The target here is a YdeI/OmpD-associated family protein from an unclassified Chryseobacterium, and the sequence shown may be only one domain of it.

Target: GVTLKKAAPTKTEIAVPDEFQNVLDLNKKALDIFQNASPSFRKEYINWIMEAKTETTRNKRMEQAIEWISEGKGRNWKYEKKK

The binder is a nanobody, numbered straight along its chain rather than by an antibody scheme.

Starting nanobody: EVQLQASGGGLVQAGGSLRLSCAASGRIFSNAVIAWFRQAPGKEREFVTAILWSSGFTSYTDSVKGRFTISRDNAKNTVYLEMNSLKPEDTAVYYCATSRPGKRVIVEELEGYGYWGQGTQVTVSS

Here is the predicted structure of the unmutated complex.
């Protein structure tokens, strides 16, 4: 028999929270870079933002993320050269 | 449903300042984008600045960065546009607009804004 179920997309990436998606949508350059980046690039930013314990910290992380993403920088760009 | 009313326009000399207000009646959803657009005579409506209602994140078109400041007052259901160092090329009707509930907007594009206020005229004389 034919399997008629729609194939589910492979879940290899966590969803962008609406809050962060809205901030990305405010900055076209960051949005374009983020969407075209690797899954690990995106996952690292999403996790960092969602780990914030307060809304103030989360907002500061989103602001910083937009700035770094706009420059093509990953979440840990500062620390990658020190090792 | 939300209704928006823009006010605060006027006539000012180059180098001067104005403060526009966009008062909302009705509920502004937490993930709403509120934006200012402007339209000079004979030109297309263009993006000026936007703010996320809940977080206060902002975006500005390049020509107004450093001169214009958008802010919000959640208690008054109002968004403000503080315009400094005004130039004759800032002359336009200024409109405020907000996104539809649940609708993503790419900030510079008119298509995502479902609610628009009446415009307020800003005229900057040389």

The site is mostly helical: target Glu19, Gln21, Asn22, Val23, Asp25, Leu26, Lys28, Leu31, Gln35, Asn59, Met62 and Glu63 sit in helices, with Asn27 in a loop. So there are greasy patches ringed by polar and charged groups. In the starting model, CDR2 brings Leu52, Phe57 and Ser59, while CDR3 brings Arg104, Ile106 and Val107. The structures are modelled, and every verdict on binding is also computed, from how a structure prediction model rates the interface; nothing here is measured, and whether any of these designs binds is unknown.

Start in CDR2 with L52F plus F57P. Leu52 packs against target Asn22, Val23 and Leu26; Phe57 covers target Val23, Asn59, Met62 and Glu63. As a result of L52F and F57P together, predicted affinity decreases sharply, so the starting design remains the running best. The model can't place this variant reliably, so there are no new contacts to read. Proline lacks the aromatic ring, which may be part of the problem, but the pair can't be split.

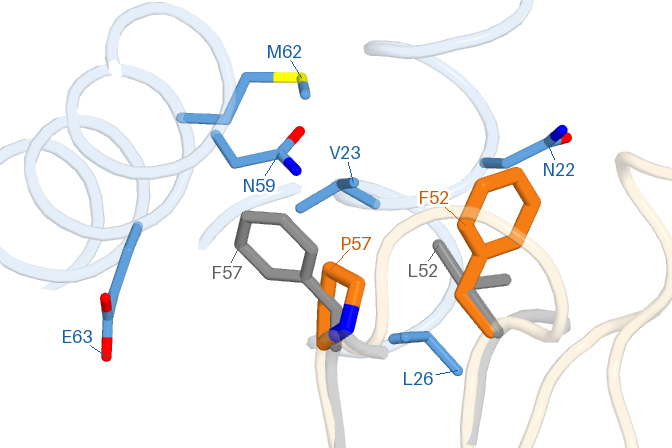
L52F and F57P laid onto the earlier design's pose, near target Asn22, Val23, Leu26, Asn59, Met62 and Glu63, with old side chains gray, new ones orange and target residues blue. Each close-up shows one of several predicted models, with close polar atoms joined by dashes; the text follows the consensus of the predictions, so the two can differ.

Next is S55N, also in CDR2, where Ser55 has no lasting contact with the target. With S55N, the binder likely ranks above the running best as a binder, so Asn55 is carried forward. It makes light contact with target Glu19, Val23, Asn59 and Met62. The longer side chain probably helps simply by reaching them.

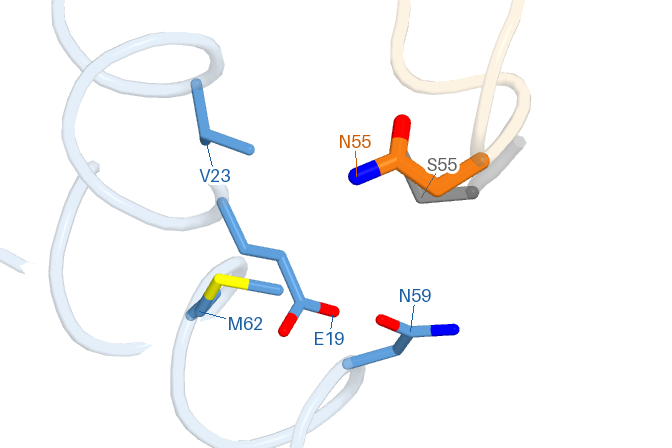
S55N beside target Glu19, Val23, Asn59 and Met62.

On that background, L52V comes with V105S. Leu52 packs on target Asn22 and Leu26, while Val105 in CDR3 only brushes target Asp25. The pair appears to impair binding to the target badly in the model, and neither substitution is kept. Val52 still packs on Asn22 and Leu26, and Ser105 grazes Asp25 and Leu26. The binder's Val33 loses its packing on Leu26, though other contacts appear, including a backbone hydrogen bond from Asn31 to target Asn22. The contacts alone don't account for so large a drop.

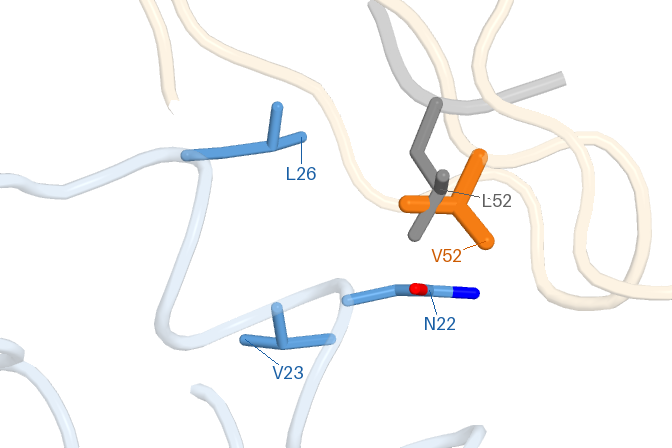
L52V beside target Asn22, Val23 and Leu26.

F57K and S59I change two CDR2 anchors at once. Phe57 has the broad contact described above; the Ser59 side chain hydrogen-bonds to the backbone of target Leu26 and packs on that residue. Together, F57K and S59I are predicted to weaken binding to the target greatly, and the running best stands. The new pose is too uncertain to interpret. Lysine gives up an aromatic surface and isoleucine can't make a side-chain hydrogen bond, so either loss could contribute.

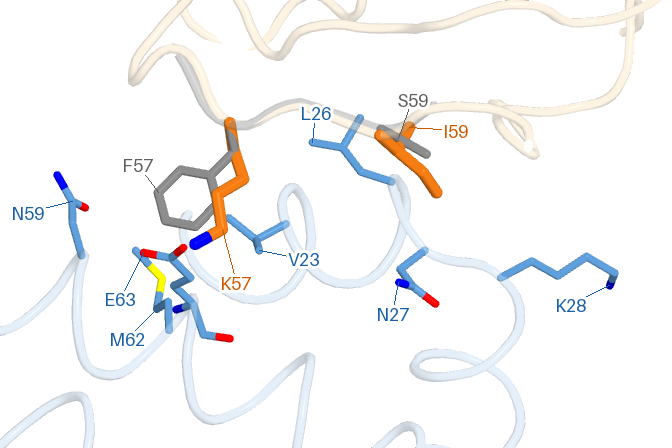
F57K and S59I laid onto the earlier design's pose, near target Val23, Leu26, Asn27, Lys28, Asn59, Met62 and Glu63.

F57Y keeps the ring and adds a hydroxyl, and arrives with V107L in CDR3. Val107 packs on target Leu26 and shares a backbone-to-backbone hydrogen bond with target Asp25. F57Y and V107L leave the predicted hold of the binder on the target, versus the running best, much looser, so both are dropped. Again no dependable pose comes back. The added polarity at 57 or the bulkier side chain at 107 might be at fault; this variant can't say which.

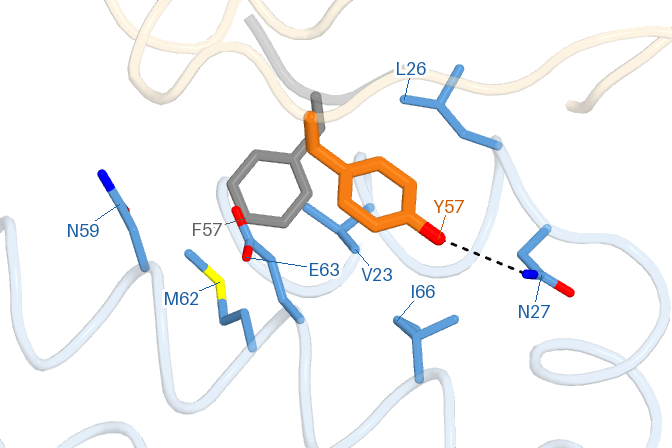
F57Y beside target Val23, Leu26, Asn27, Asn59, Met62, Glu63 and Ile66.

Now a single substitution, N55T, at the position carried forward earlier. Asn55 lightly touches target Glu19, Val23, Asn59 and Met62. As a result of N55T, predicted affinity decreases by a large margin, and Asn55 stays. Thr55 has no stable target contact, even though the binder's Glu109 gains a salt bridge with target Lys28. The shorter side chain plausibly costs reach, but losing such light contacts doesn't fully explain the size of the fall.

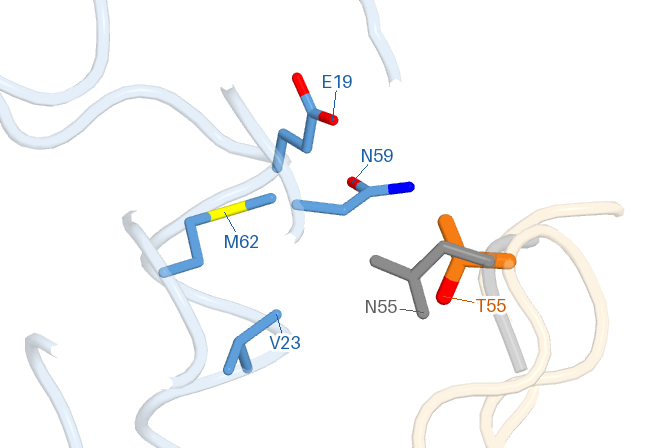
N55T beside target Glu19, Val23, Asn59 and Met62.

T58I and S59D sit side by side in CDR2. Thr58 just grazes target Leu26, whereas Ser59 both packs on it and hydrogen-bonds to its backbone. With T58I and S59D, the binder likely ranks far below the running best as a binder, so neither is retained. The contacts can't be trusted in this model. Putting a negative charge against a greasy leucine is a likely cost, though T58I may matter too.

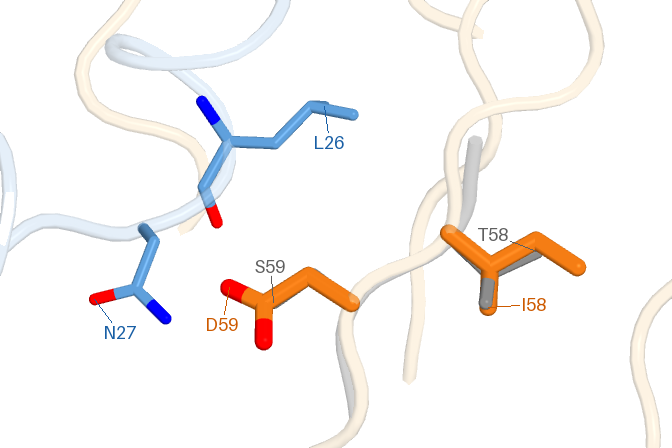
T58I and S59D laid onto the earlier design's pose, near target Leu26 and Asn27.

S59T pairs with R104A. Ser59 is the same Leu26 anchor; Arg104 in CDR3 packs on target Gln21 and forms a salt bridge with target Asp25. The pair appears to impair binding to the target severely, by prediction, and the running best is unchanged. No trustworthy arrangement emerges. Alanine has no charge to pair with Asp25, which probably hurts, but the effect of S59T remains hidden.

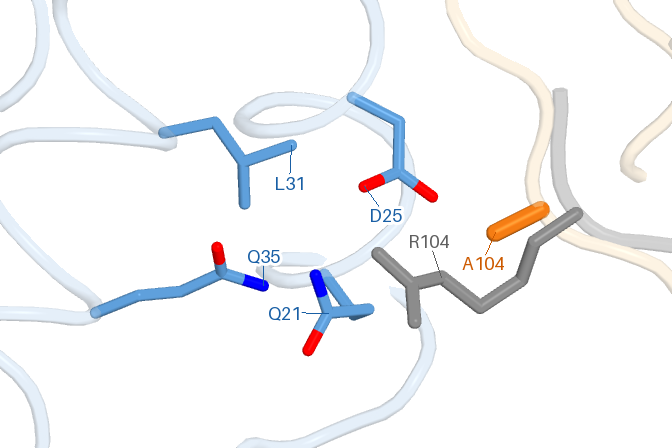
R104A laid onto the earlier design's pose, near target Gln21, Asp25, Leu31 and Gln35.

R104T tests that arginine by itself. The residue being replaced is the one packing on target Gln21 and pairing with target Asp25. R104T is predicted to weaken binding to the target greatly, so Arg104 stays. The interface isn't placed with any confidence, but threonine is short and uncharged, and losing the salt bridge is the natural inference.

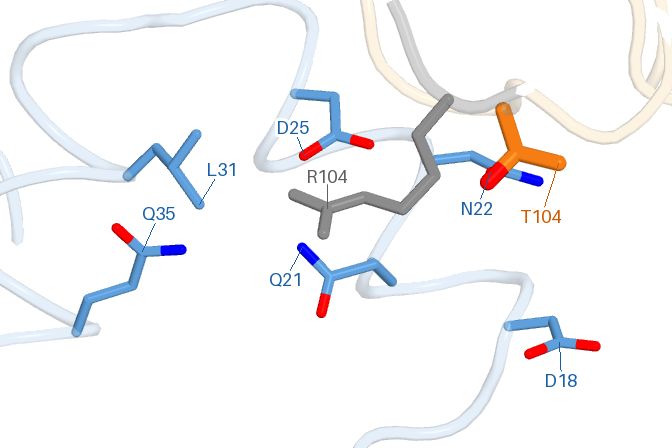
R104T laid onto the earlier design's pose, near target Asp18, Gln21, Asn22, Asp25, Leu31 and Gln35.

N31T in CDR1 is combined with L52Q in CDR2. Asn31 skims target Asn22, and Leu52 packs on target Asn22 and Leu26. N31T and L52Q leave the modelled hold of the binder on the target, versus the running best, far looser; both are discarded. The new contacts are unresolved. A polar glutamine is probably a poorer match for Leu26 than leucine, with the caveat that N31T changes too.

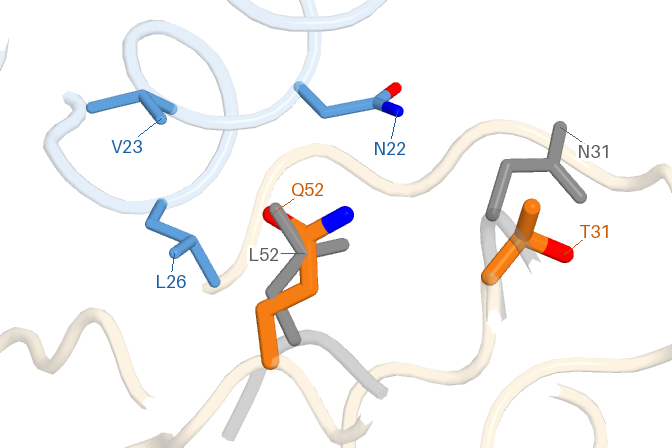
N31T and L52Q beside target Asn22, Val23 and Leu26.

T58A and E109K touch the edges. Thr58 makes slight contact with target Leu26, and Glu109 in CDR3 makes slight contact with target Lys28. As a result of T58A and E109K, predicted affinity decreases, though less drastically than in the variant just before, and the running best holds its place. Neither new residue keeps a steady contact. Lysine at 109 would face a like charge on Lys28, a plausible penalty, but the two effects aren't separated.

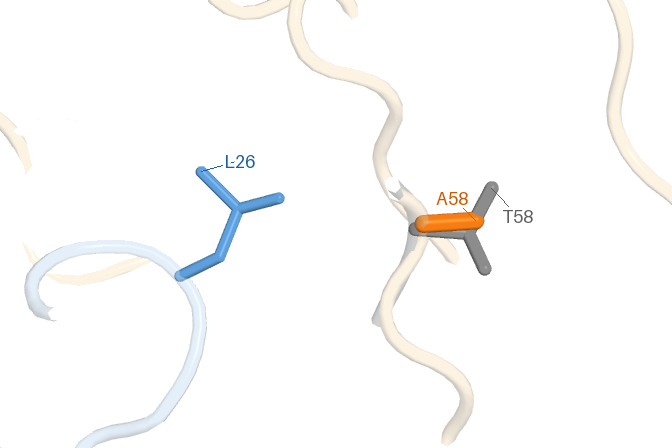
T58A beside target Leu26.

Back to position 55 with N55L, which replaces the asparagine that lightly touches target Glu19, Val23, Asn59 and Met62. With N55L, the binder likely ranks alongside the running best as a binder; with no gain, Asn55 is kept. Leu55 packs on Glu19 instead. Polarity therefore doesn't look essential here, and the reach of the side chain may matter more.

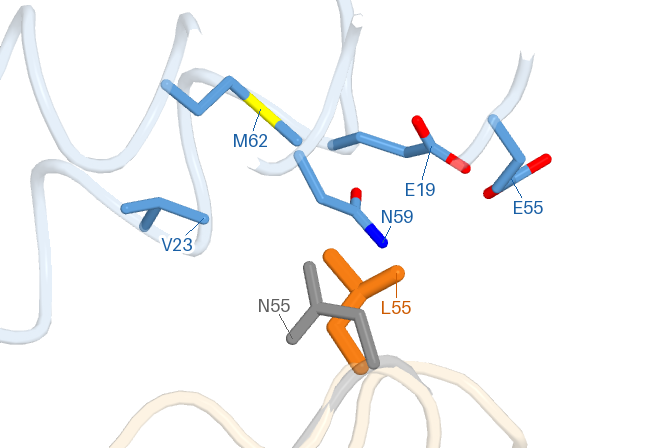
N55L beside target Glu19, Val23, Glu55, Asn59 and Met62.

R104A returns, now with I106R. Arg104 holds target Gln21 and Asp25, and Ile106, also in CDR3, packs on target Leu31. The pair appears to impair binding to the target heavily in the prediction, so both original residues remain. The pose is unreliable once more. Losing one charge pairing while placing a charged side chain at a greasy contact could both be costly.

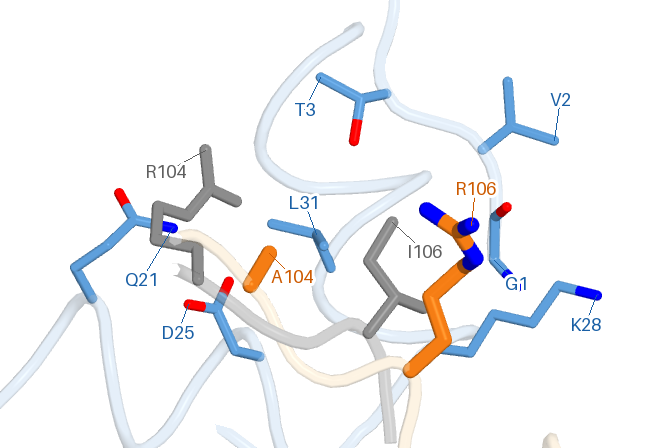
R104A and I106R beside target Gly1, Val2, Thr3, Gln21, Asp25, Lys28 and Leu31.

N31D and V33Q are both in CDR1. Asn31 brushes target Asn22, and Val33 packs on target Leu26. Together, N31D and V33Q are predicted to strengthen binding to the target, and both are carried forward. Asp31 still brushes Asn22 and Gln33 still packs on Leu26, so the contacts don't explain the gain, nor show which substitution earns it.

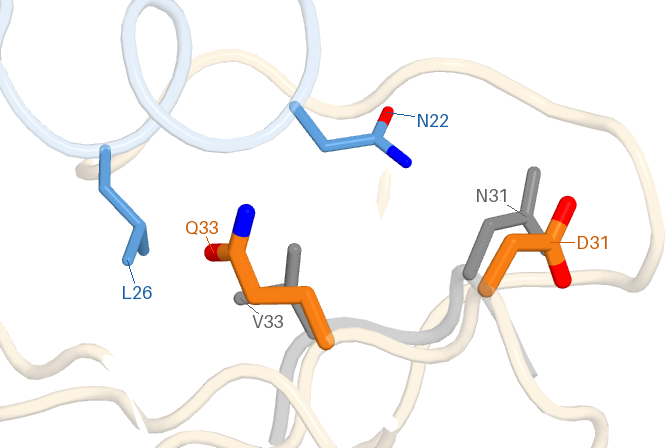
N31D and V33Q beside target Asn22 and Leu26.

F57L asks whether a greasy but non-aromatic residue can replace Phe57, which packs on target Val23, Asn59, Met62 and Glu63. F57L leaves the predicted hold of the binder on the target, versus the running best, looser, so Phe57 stays. Leu57 keeps Val23, Met62 and Glu63 but loses Asn59. The smaller, ring-free side chain likely covers less surface.

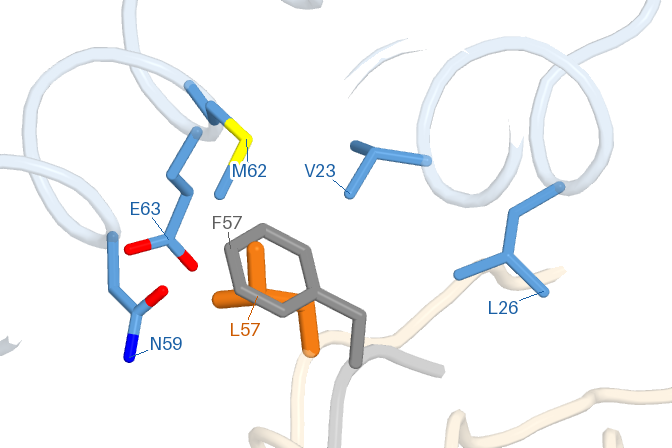
F57L beside target Val23, Leu26, Asn59, Met62 and Glu63.

E108G removes a CDR3 side chain that lightly touches target Lys28. As a result of E108G, predicted affinity increases, and Gly108 joins the running best. Gly108 itself has no steady contact, but the neighboring Ile106 now packs on Lys28. That gain may outweigh a weak touch between opposite charges.

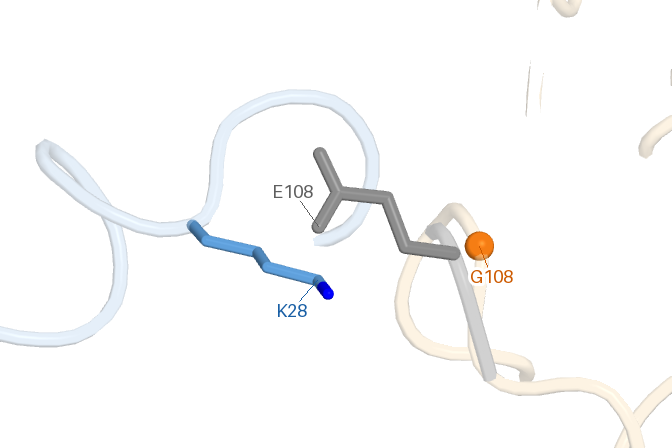
E108G beside target Lys28.

L52F reappears, this time with R104W. Leu52 packs on target Asn22, Val23 and Leu26; Arg104 packs on target Gln21 and bridges to target Asp25. With L52F and R104W, the binder likely ranks far below the running best as a binder, and neither is adopted. The model settles on no clear interface. Tryptophan is large but can't replace arginine's charge, a likely loss, while L52F may add its own.

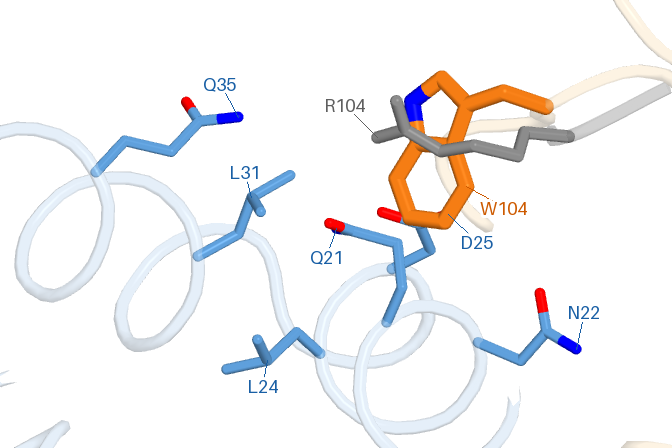
R104W laid onto the earlier design's pose, near target Gln21, Asn22, Leu24, Asp25, Leu31 and Gln35.

L52W isolates a large aromatic at 52, in place of the leucine packed on target Asn22, Val23 and Leu26. L52W appears to impair binding to the target strongly, as computed, so Leu52 remains. Its contacts can't be assigned. Tryptophan is much bulkier than leucine, and the likeliest reading is that it doesn't fit.

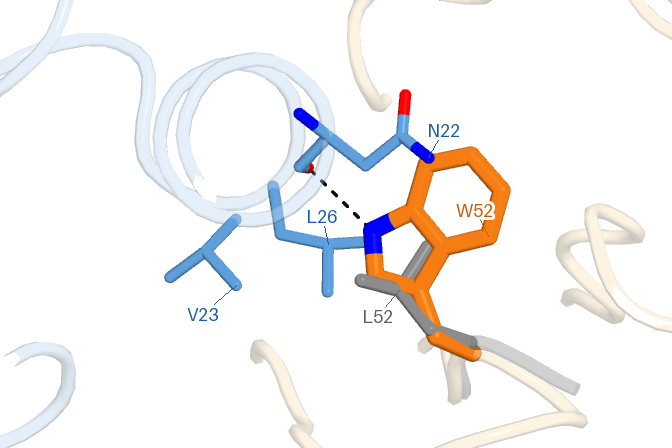
L52W beside target Asn22, Val23 and Leu26.

Finally, N55Y and F57Y put two tyrosines in CDR2. Asn55 has its light contacts with target Glu19, Val23, Asn59 and Met62, and Phe57 packs on target Val23, Asn59, Met62 and Glu63. Together, N55Y and F57Y are predicted to weaken binding to the target, and the running best is kept. Yet Tyr55 packs on Val23, Asn59 and Met62 and hydrogen-bonds to Glu63 and to the backbone of Asn59, while Tyr57 packs on Val23, Leu26 and Glu63 and hydrogen-bonds to Asn27. These richer contacts don't explain the decline, though Tyr57 does give up Asn59 and Met62.

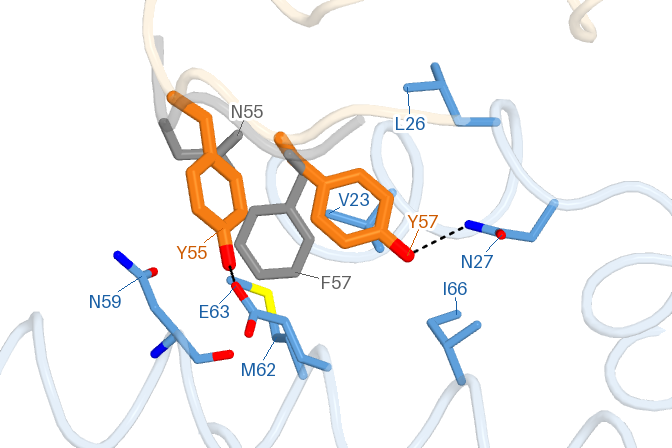
N55Y and F57Y beside target Val23, Leu26, Asn27, Asn59, Met62, Glu63 and Ile66.

The overall best is therefore the start plus S55N, N31D, V33Q and E108G, predicted to bind far better than the starting nanobody.

Final design: EVQLQASGGGLVQAGGSLRLSCAASGRIFSDAQIAWFRQAPGKEREFVTAILWSNGFTSYTDSVKGRFTISRDNAKNTVYLEMNSLKPEDTAVYYCATSRPGKRVIVGELEGYGYWGQGTQVTVSS

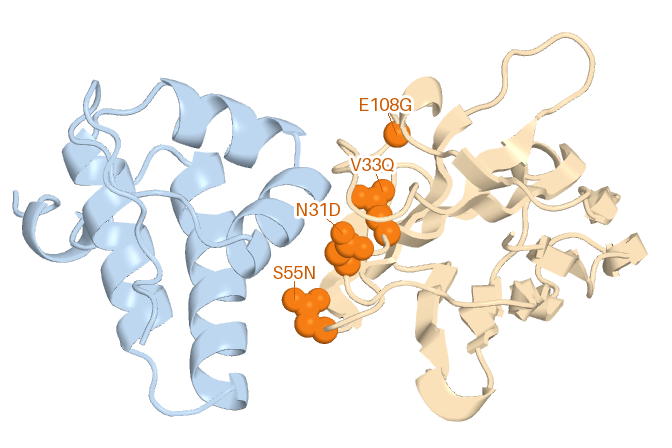
The whole final complex, with the target pale blue, the binder pale orange and the side chains that differ from the start shown as orange spheres.

What do the predictions favor against this target? At 57, phenylalanine over target Val23, Asn59, Met62 and Glu63: leucine alone is worse, and proline, lysine and tyrosine all fall short in combinations. At 52, leucine against Asn22, Val23 and Leu26: tryptophan alone fails badly, while phenylalanine, valine and glutamine fail only in company. At 104, a long positive side chain for Gln21 and Asp25: threonine alone is heavily penalized, and the alanine and tryptophan pairs agree. Ser59, with its link to Leu26, and the greasy Ile106 and Val107 look worth keeping, though their replacements were never tested alone. Position 55 accepts asparagine or leucine but not threonine. Asp31 and Gln33 are favored as a pair, and glycine at 108 beats glutamate. Above all, avoid trading away the Asp25 salt bridge or crowding position 52, and don't assume that more hydrogen bonds mean a better predicted binder.